Engineer: The target is an SRPBCC domain-containing protein from Bacteroidota: MQQENYTATLLVDKTPEEVYNAINNVTGWWSTDFKGASQNAGDEFEVRFGDVHYSRHQLMETAPNQKVVWLVTDSQLNFLKDKTEWNGTINSFEIIPQAGKTQVLFTHHGLTPQIECFNSCTKGWNFYIDSLQQLITTGKGQPNQL

The starting design is an 83-residue minibinder: SPEEALLRKLERMLRAFQRAVATLSNDPEPINETDRRLRQMLLNLEIVEFYFRQAGASPGLMRRLARVRREFEALYREVQAMR

Co-folded model of the target and the binder:
């Protein structure tokens, strides 16, 4: 059965390199409660949103200026019955040059309408992908500060 | 409890936002920044409500959270009216 993963698309007047660097600057757009590293394949990082969200990620694939992939290696989503629901899911950022602009295609593989957090997590990603766009275009995102 | 501690933090944040909104001028940038922060807080409060329900928070704690949420919603409407 085909599952429709959460996706979001940005189009920005910045270079692929600027976009790549912004994505890897996780504390600039997603959460200031961050530990680890998010620059190179094999790097691991954790983020927290107060006591309600914990997730750990490993950078599985980075192709400079082209692609970033995070494997969720652990999670504790305390607002869900299934607190580890993100485990084994994958976040990918594809960076695509577009006639003088740069497109970002974000996909959370495994975040589908069938899982518990879909509604809450899509609202969260909508906000934080907009935060990433703000970081890219203005230099200042809106990371979580809960 | 962790729920009580989080609620007290949210109550402190509410007071800080009330002060920030009270000092806003007609300057678009501070208004837009405060709008973004309030939208973020409303998102967070929805998630906190699910968290409190999962943790079995008392009816009293749930009522306090509901009050905090309504106060943030009122601030958001006030800031929207400034934009």
């Amino acid at each position: 059965m085909q599952q429709e993963n959460y996706t979001a698309t940005l189009l920005v007047d910045k270079t692929p390199e600027e976009v790549y660097n912004a994505i890897n600057n996780v504390t600039g757009w997603w959460s200031t409660d961050f530990k680890g590293a998010s620059q190179n394949a094999g790097d691991e990082f954790e983020v927290r949103f107060g006591d309600v969200h914990y997730s750990r990620h490993q950078l599985m694939e980075t192709a400079p200026n082209q692609k970033v992939v995070w494997l969720v290696t652990d999670s504790q989503l305390n607002f869900l019955k299934d607190k580890t629901e993100w485990n084994g899911t994958i976040n990918s950022f594809e960076i695509i040059p577009q006639a003088g602009k740069t497109q970002v295609l974000f996909t959370h593989h495994g975040l589908t309408p069938q899982i518990e957090c879909f509604n809450s997590c899509t609202k969260g990603w909508n906000f934080y992908i907009d935060s990433l766009q703000q970081l890219i275009t203005t230099g200042k995102g809106q990371p979580n500060q809960l | 409890s962790p729920e009580e501690a989080l609620l007290r933090k949210l109550e402190r944040m509410l007071r800080a936002f009330q002060r920030a909104v009270a000092t806003l001028s007609n300057d678009p940038e501070p208004i837009n920044e405060t709008d973004r922060r309030l939208r973020q807080m409303l998102l967070n409060l929805e998630i906190v409500e699910f968290y409190f329900r999962q943790a079995g928070a008392s009816p009293g704690l749930m009522r306090r959270l509901a009050r905090v949420r309504r106060e943030f919603e009122a601030l958001y409407r006030e800031v929207q009216a400034m934009r």

Where do they meet?

Analyst: The binder's second helix lies across target helix residues Lys123, Phe127 and Tyr128, between a patch around Val52 and Phe79 and the tail from Lys140 to Leu146. All structures and binding effects here are computed, not measured. Each step is compared with the parent, the best design so far.

Engineer: Binder Tyr51 packs on target Val52, Asn78 and Phe79. Is complex formation favoured or disfavoured by Y51W?

Analyst: Strongly disfavoured, in the prediction. No reliable pose emerges, perhaps because the larger indole does not fit there.

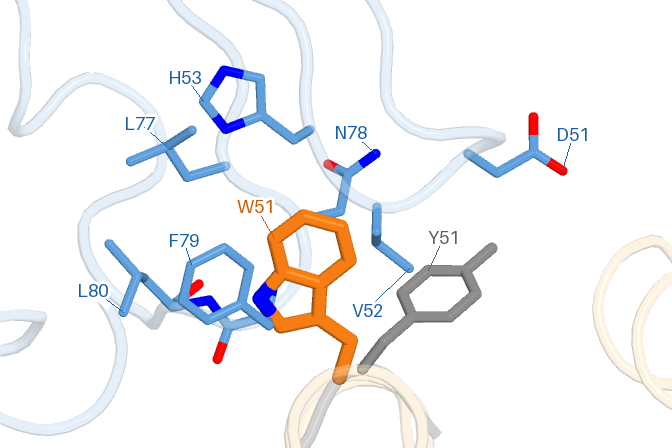
Y51W overlaid on the parent's pose near Val52, Asn78 and Phe79, with the old side chain gray, the new orange and target residues blue. Each close-up shows one of several predicted models, with close polar atoms joined by dashes; a bond that most other predictions lack is treated as absent in the text.

Engineer: A colleague thinks Y51L, at that same tyrosine, binds more poorly. Is that so?

Analyst: Yes, predicted binding is far weaker, again without a dependable pose. With larger and smaller replacements both failing, the patch seems to suit tyrosine's particular shape or hydroxyl.

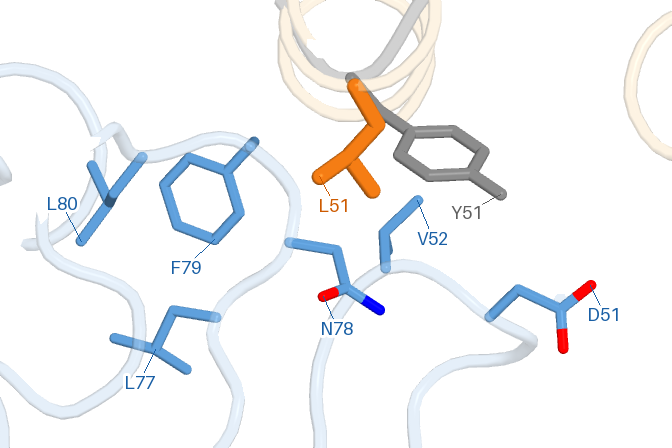
Y51L overlaid on the parent's pose near Val52, Asn78 and Phe79.

Engineer: Leu6, in the binder's first helix, only grazes target Val52 and Leu146. True or false: L6I strengthens binding.

Analyst: False; modelled binding is far weaker and the placement uncertain. Such faint contacts don't explain that, though beta-branching may disturb the binder's own helix packing.

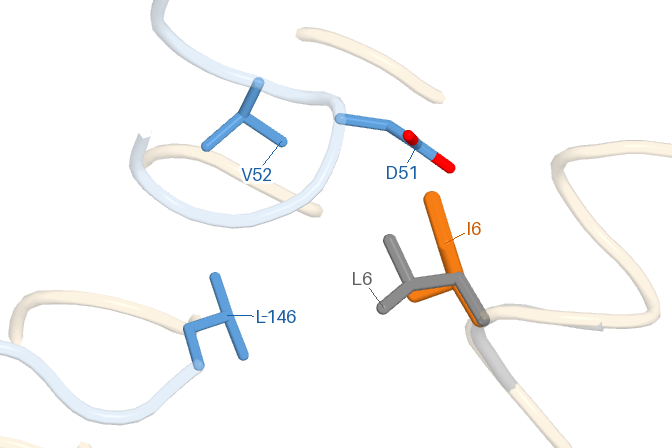
L6I overlaid on the parent's pose near Val52 and Leu146.

Engineer: Binder Ile47 rests on target Val52 and Phe79. Does I47Y make it stick better?

Analyst: No, predicted binding stays roughly level. Tyrosine keeps both contacts, packs on target Ser120 and hydrogen-bonds to the backbone of Ser120 and Gly124. There is apparently room for a ring, though the added bonds bring no clear gain.

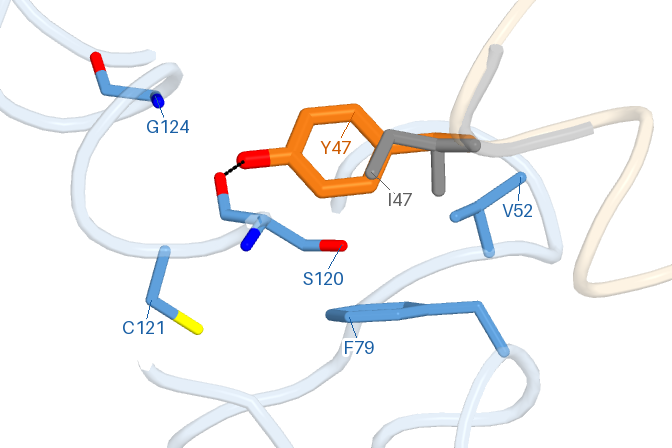
I47Y with Val52, Phe79, Ser120 and Gly124.

Engineer: Next come Q40D, V48E and Q54S together. Binder Gln40 packs on target Phe127 and Gln142, and hydrogen-bonds to Tyr128, Gln142 and the Gln142 and Pro143 backbone. Val48 brushes Val52 and Leu146. Gln54 lies against Phe79, Leu80 and Lys81, bonding to Leu80's backbone. Favoured or disfavoured?

Analyst: Heavily disfavoured in the model, with no convincing pose. Shortening both glutamines could break their hydrogen bonds, and Glu48 puts charge near hydrophobic residues, but the effects can't be separated.

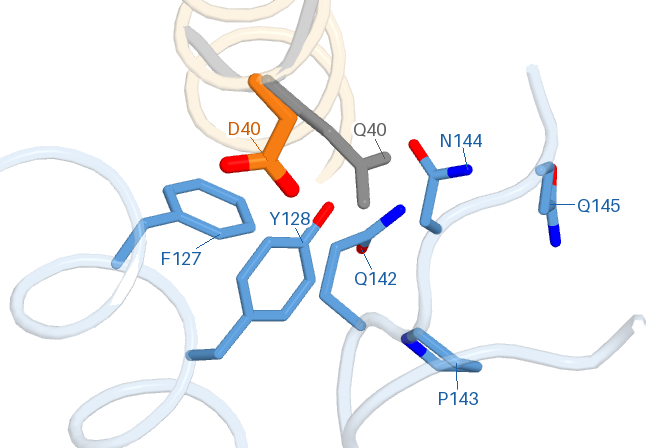
Q40D overlaid on the parent's pose near Phe127, Tyr128 and Gln142.

Engineer: Does V48Y alone, replacing that lightly touching valine, bind more poorly than the parent?

Analyst: Yes, in the prediction. Tyr48 packs on target Val52 and Leu146, and binder Met13 now reaches Leu146 too. The added contacts don't explain the loss; the ring may crowd the interface.

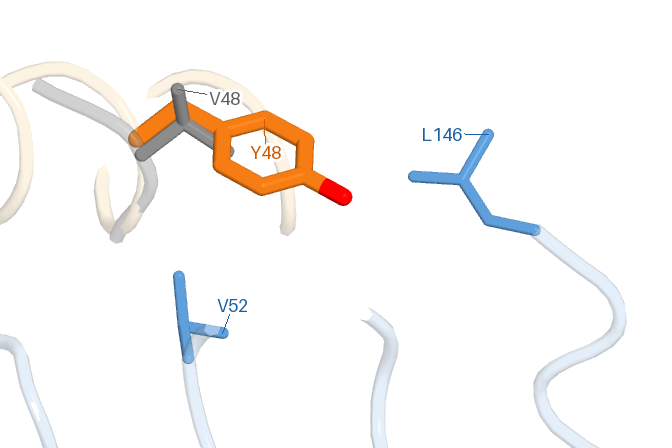
V48Y with Val52 and Leu146.

Engineer: Binder Asn44 hydrogen-bonds to target Asn144 and packs on Leu146. True or false: N44M strengthens binding.

Analyst: False; computed binding weakens. Methionine keeps the Leu146 contact but loses the hydrogen bond, suggesting that the polar amide matters.

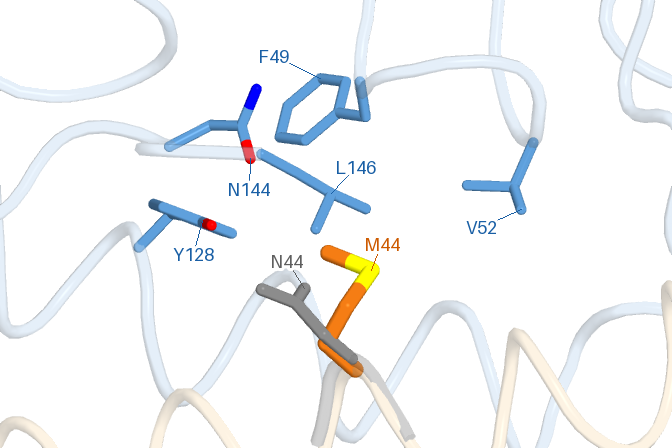
N44M with Asn144 and Leu146.

Engineer: Binder Glu46 forms a salt bridge with target Lys123. Does E46I improve binding?

Analyst: No, predicted binding gets worse. Isoleucine makes no lasting target contact, and losing the charge pair is the likely cost.

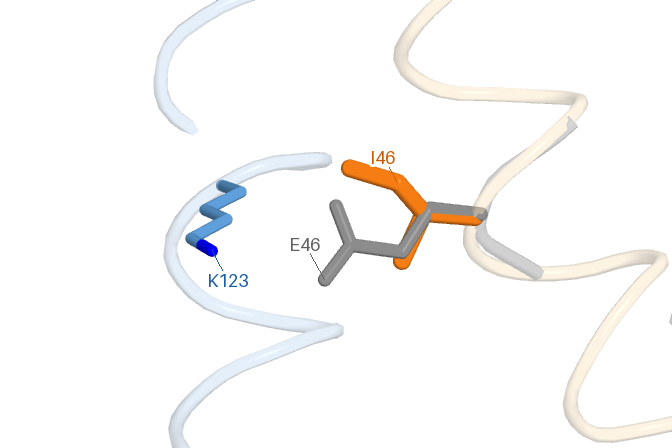
E46I with Lys123.

Engineer: Binder Leu43 sits against target Lys123, Gly124 and Phe127. Is the complex favoured or disfavoured by L43K?

Analyst: Sharply disfavoured, the model says, and no trustworthy pose remains. Lysine probably spoils a hydrophobic contact while bringing positive charge close to Lys123.

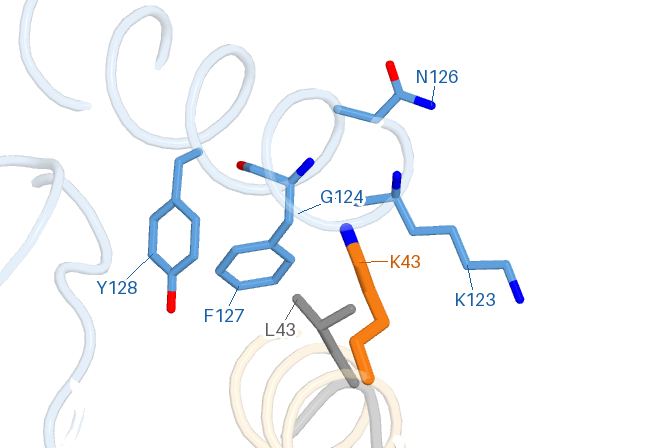
L43K overlaid on the parent's pose near Lys123, Gly124 and Phe127.

Engineer: Now A16S, E33Y and F50M. Binder Ala16 has no steady partner, Glu33 forms a salt bridge with target Lys140, and Phe50 packs on Phe79. Does this variant bind more poorly?

Analyst: No, predicted binding is comparable. Ser16 stays clear of the target, Tyr33 skims Lys140 and Gln142, and Met50 still packs on Phe79. In this combination, the salt bridge and the ring at 50 appear dispensable.

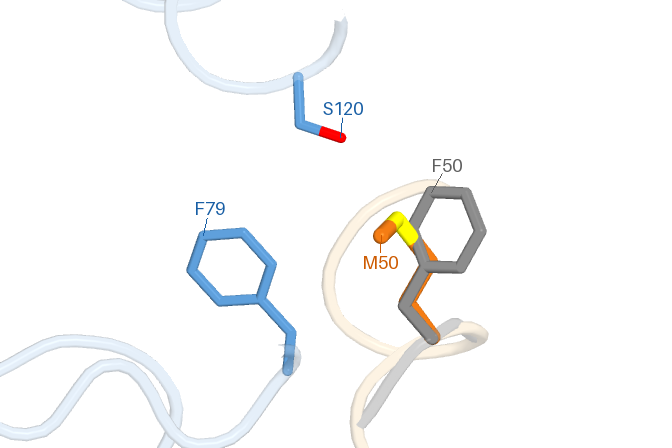
F50M with Phe79 and Ser120.

Engineer: Binder Pro2 just brushes target Asp51. True or false: P2A strengthens binding.

Analyst: False; modelled binding is essentially unchanged. Alanine brushes Asp51 too, as fits a peripheral position.

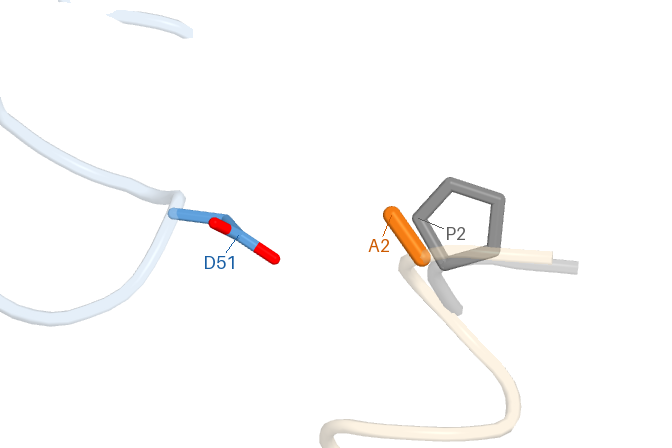
P2A with Asp51.

Engineer: Back to Glu33, the partner of target Lys140. Does E33I make the binder stick better?

Analyst: No, predicted binding is much worse, with no settled pose. The salt bridge alone can't readily explain it, since the Tyr33 variant managed without one. Beta-branched isoleucine may suit this part of the helix poorly.

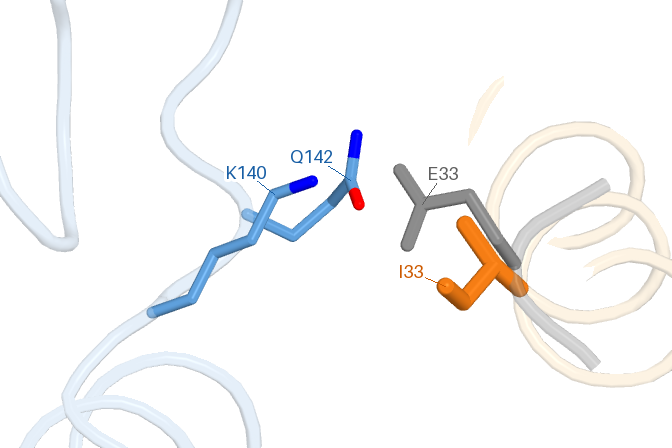
E33I overlaid on the parent's pose near Lys140 and Gln142.

Engineer: Binder Ile47 again, on target Val52 and Phe79. Is the complex favoured or disfavoured by I47L?

Analyst: Favoured in the prediction, so this becomes the parent. Leu47 packs on Phe79 but not Val52, and binder Gln54 loses its Phe79 contact. Those changes don't explain the gain; leucine's greater helix preference might.

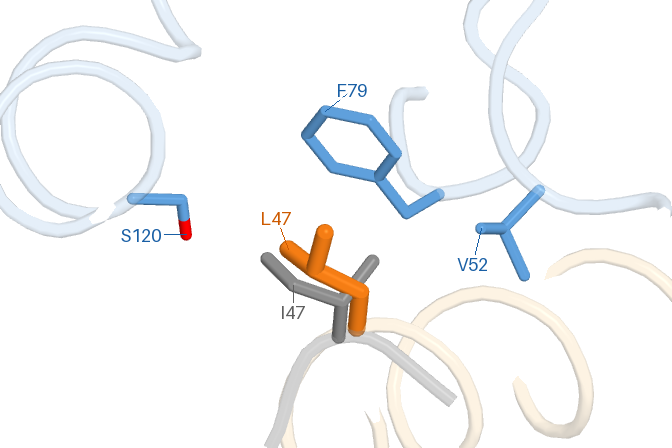
I47L with Val52, Phe79 and Ser120.

Engineer: In this parent, Leu43 packs on target Lys123 and Phe127. Does L43Y bind more poorly?

Analyst: Yes, computed binding drops. Tyrosine hydrogen-bonds to the Ser120 backbone and packs on Lys123 and Gly124, but leaves Phe127. Together with the lysine result, that suggests a need for a moderate hydrophobic side chain against Phe127.

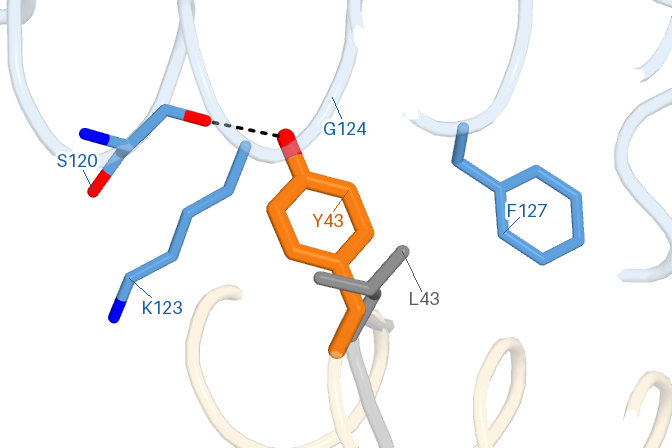
L43Y with Ser120, Lys123, Gly124 and Phe127.

Engineer: Binder Val48 still only grazes target Val52 and Leu146. True or false: V48Y strengthens binding alongside Leu47.

Analyst: False; predicted binding is far weaker. Tyr48 packs on both, while binder Met13 gains Leu146 and Leu47 gains Val52. Again, more contact accompanies a loss, possibly through crowding.

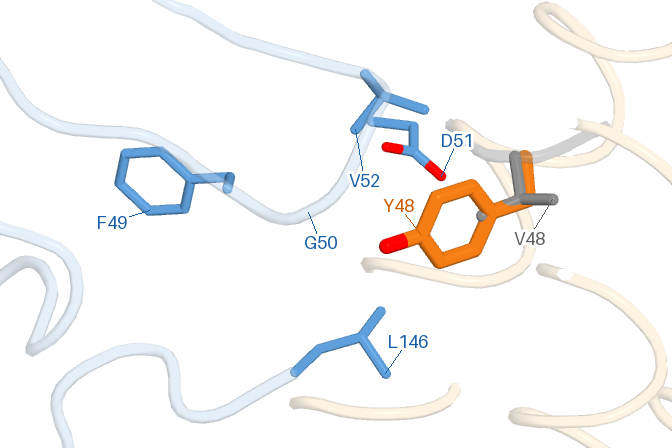
V48Y with Asp51, Val52 and Leu146.

Engineer: Binder Arg39 makes glancing contact with target Phe127. Does R39F improve binding?

Analyst: No, it is expected to stay about level. Phe39 packs on Phe127 and binder Leu47 regains Val52, but an extra ring at this edge seems to add little.

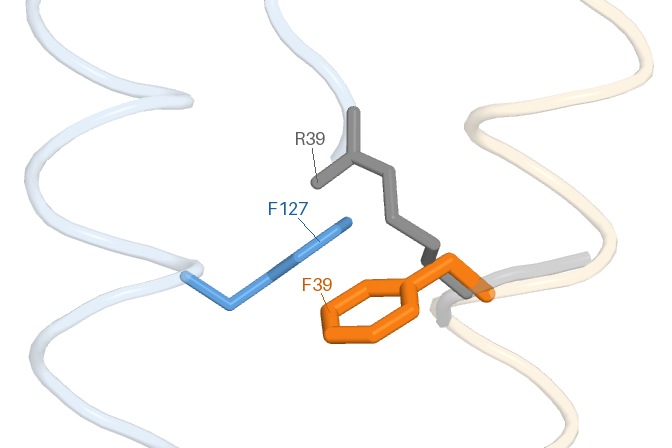
R39F with Phe127.

Engineer: Take A5R, R37K and F50G together. Binder Ala5 has no steady contact, Arg37 grazes target Gln142, and Phe50 packs on Phe79. Favoured or disfavoured?

Analyst: Favoured, as modelled, and all three join Leu47 in the new parent. Arg5 has no steady partner, Lys37 grazes Gln142, and Gly50 only skims Asn78 and Phe79. Meanwhile binder Leu47 regains Val52 and Gln54 regains Phe79. Removing the ring may let the helix settle, but no mutation can be credited alone.

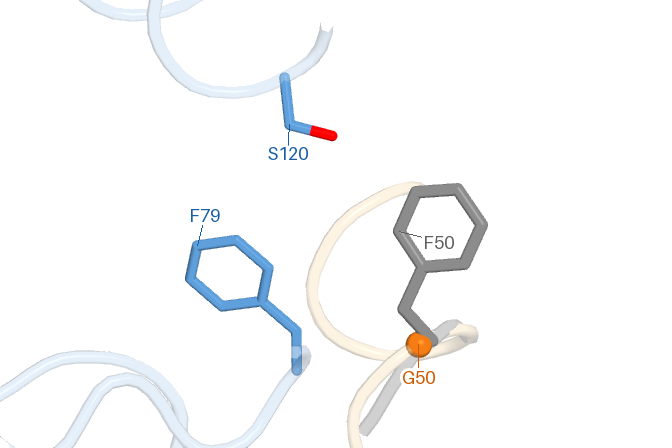
F50G with Phe79 and Ser120.

Engineer: Now Q40G, V48I and G50I. Binder Gln40 holds its network around target Phe127, Tyr128, Gln142 and Pro143; Val48 brushes Val52 and Leu146; Gly50 skims Asn78 and Phe79. Does this bind more poorly?

Analyst: Yes, far more poorly in the prediction. Gly40 retains only a faint touch on Phe127, while Ile48 packs on Leu146 and Ile50 on Phe79. Binder Arg36 reaches Gln142, and Gln54 trades Lys81 for a bond to Phe79's backbone. Losing the Gln40 network is a plausible cause, though it isn't isolated.

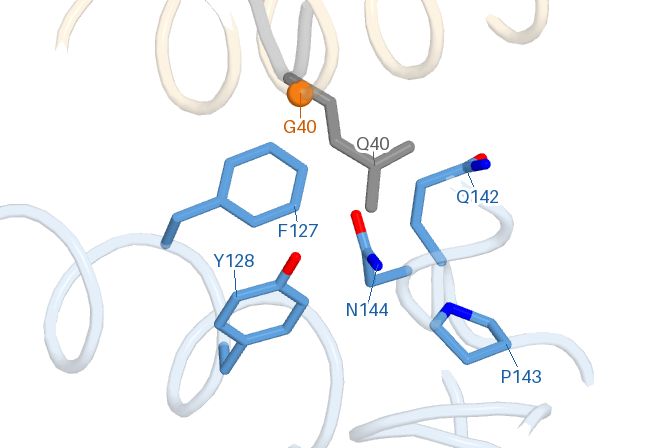
Q40G with Phe127, Tyr128, Gln142 and Pro143.

Engineer: Binder Leu47 packs on target Val52 and Phe79, while Gly60 and Glu71, in the third helix, have no steady target contact. True or false: L47I, G60E and E71G together strengthen binding.

Analyst: False; predicted binding is far weaker. None of the new residues holds a target contact. Ile47 packed on that patch in the starting design, so the reversion alone seems insufficient; glycine within the third helix might destabilise the fold.

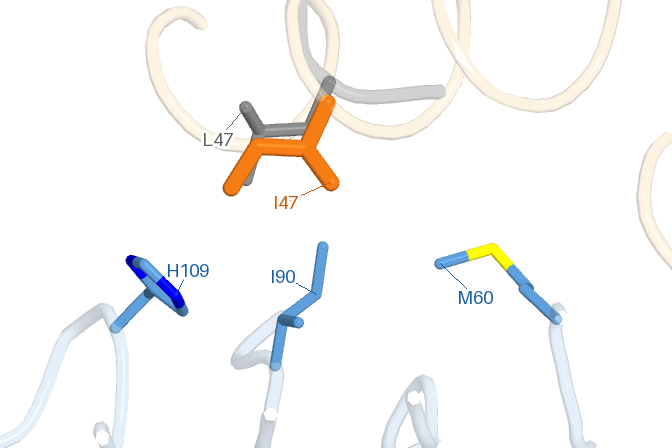
L47I, with the old binder overlaid on the new pose, near target Met60, Ile90 and His109.

Engineer: Which design comes out best overall?

Analyst: The one carrying A5R, R37K, I47L and F50G, with a confidently modelled interface and far better predicted binding than the start: SPEERLLRKLERMLRAFQRAVATLSNDPEPINETDRKLRQMLLNLELVEGYFRQAGASPGLMRRLARVRREFEALYREVQAMR

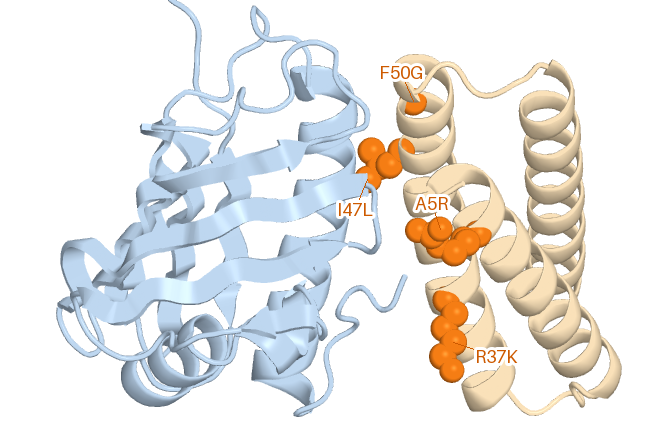
The final complex, target pale blue and binder pale orange, with side chains that differ from the start as orange spheres.

Engineer: So what does this target want from a binder?

Analyst: The predictions favour a helix presenting well-fitted hydrophobic side chains among specific polar ones. That means Leu43 against target Phe127 and Lys123, Leu47 against Val52 and Phe79, and Tyr51 against Asp51, Val52 and Asn78. On the polar side, they favour the Asn44 amide for target Asn144 and the Glu46 charge for Lys123.

Binder Gln40, bonding to Tyr128 and the tail, and Gln54, lying along Phe79 to Lys81, look worth keeping, although each changes only alongside other mutations. Binder Lys9 bonds to Leu146's backbone but is untested. Glu33 pairs with target Lys140, with tyrosine tolerated there in one combination, and position 50 needs no ring.

The predictions argue against bulk at 48, lysine or tyrosine at 43, tryptophan or leucine at 51, and isoleucine at 6 or 33. Extra contacts alone are a poor guide to predicted binding here.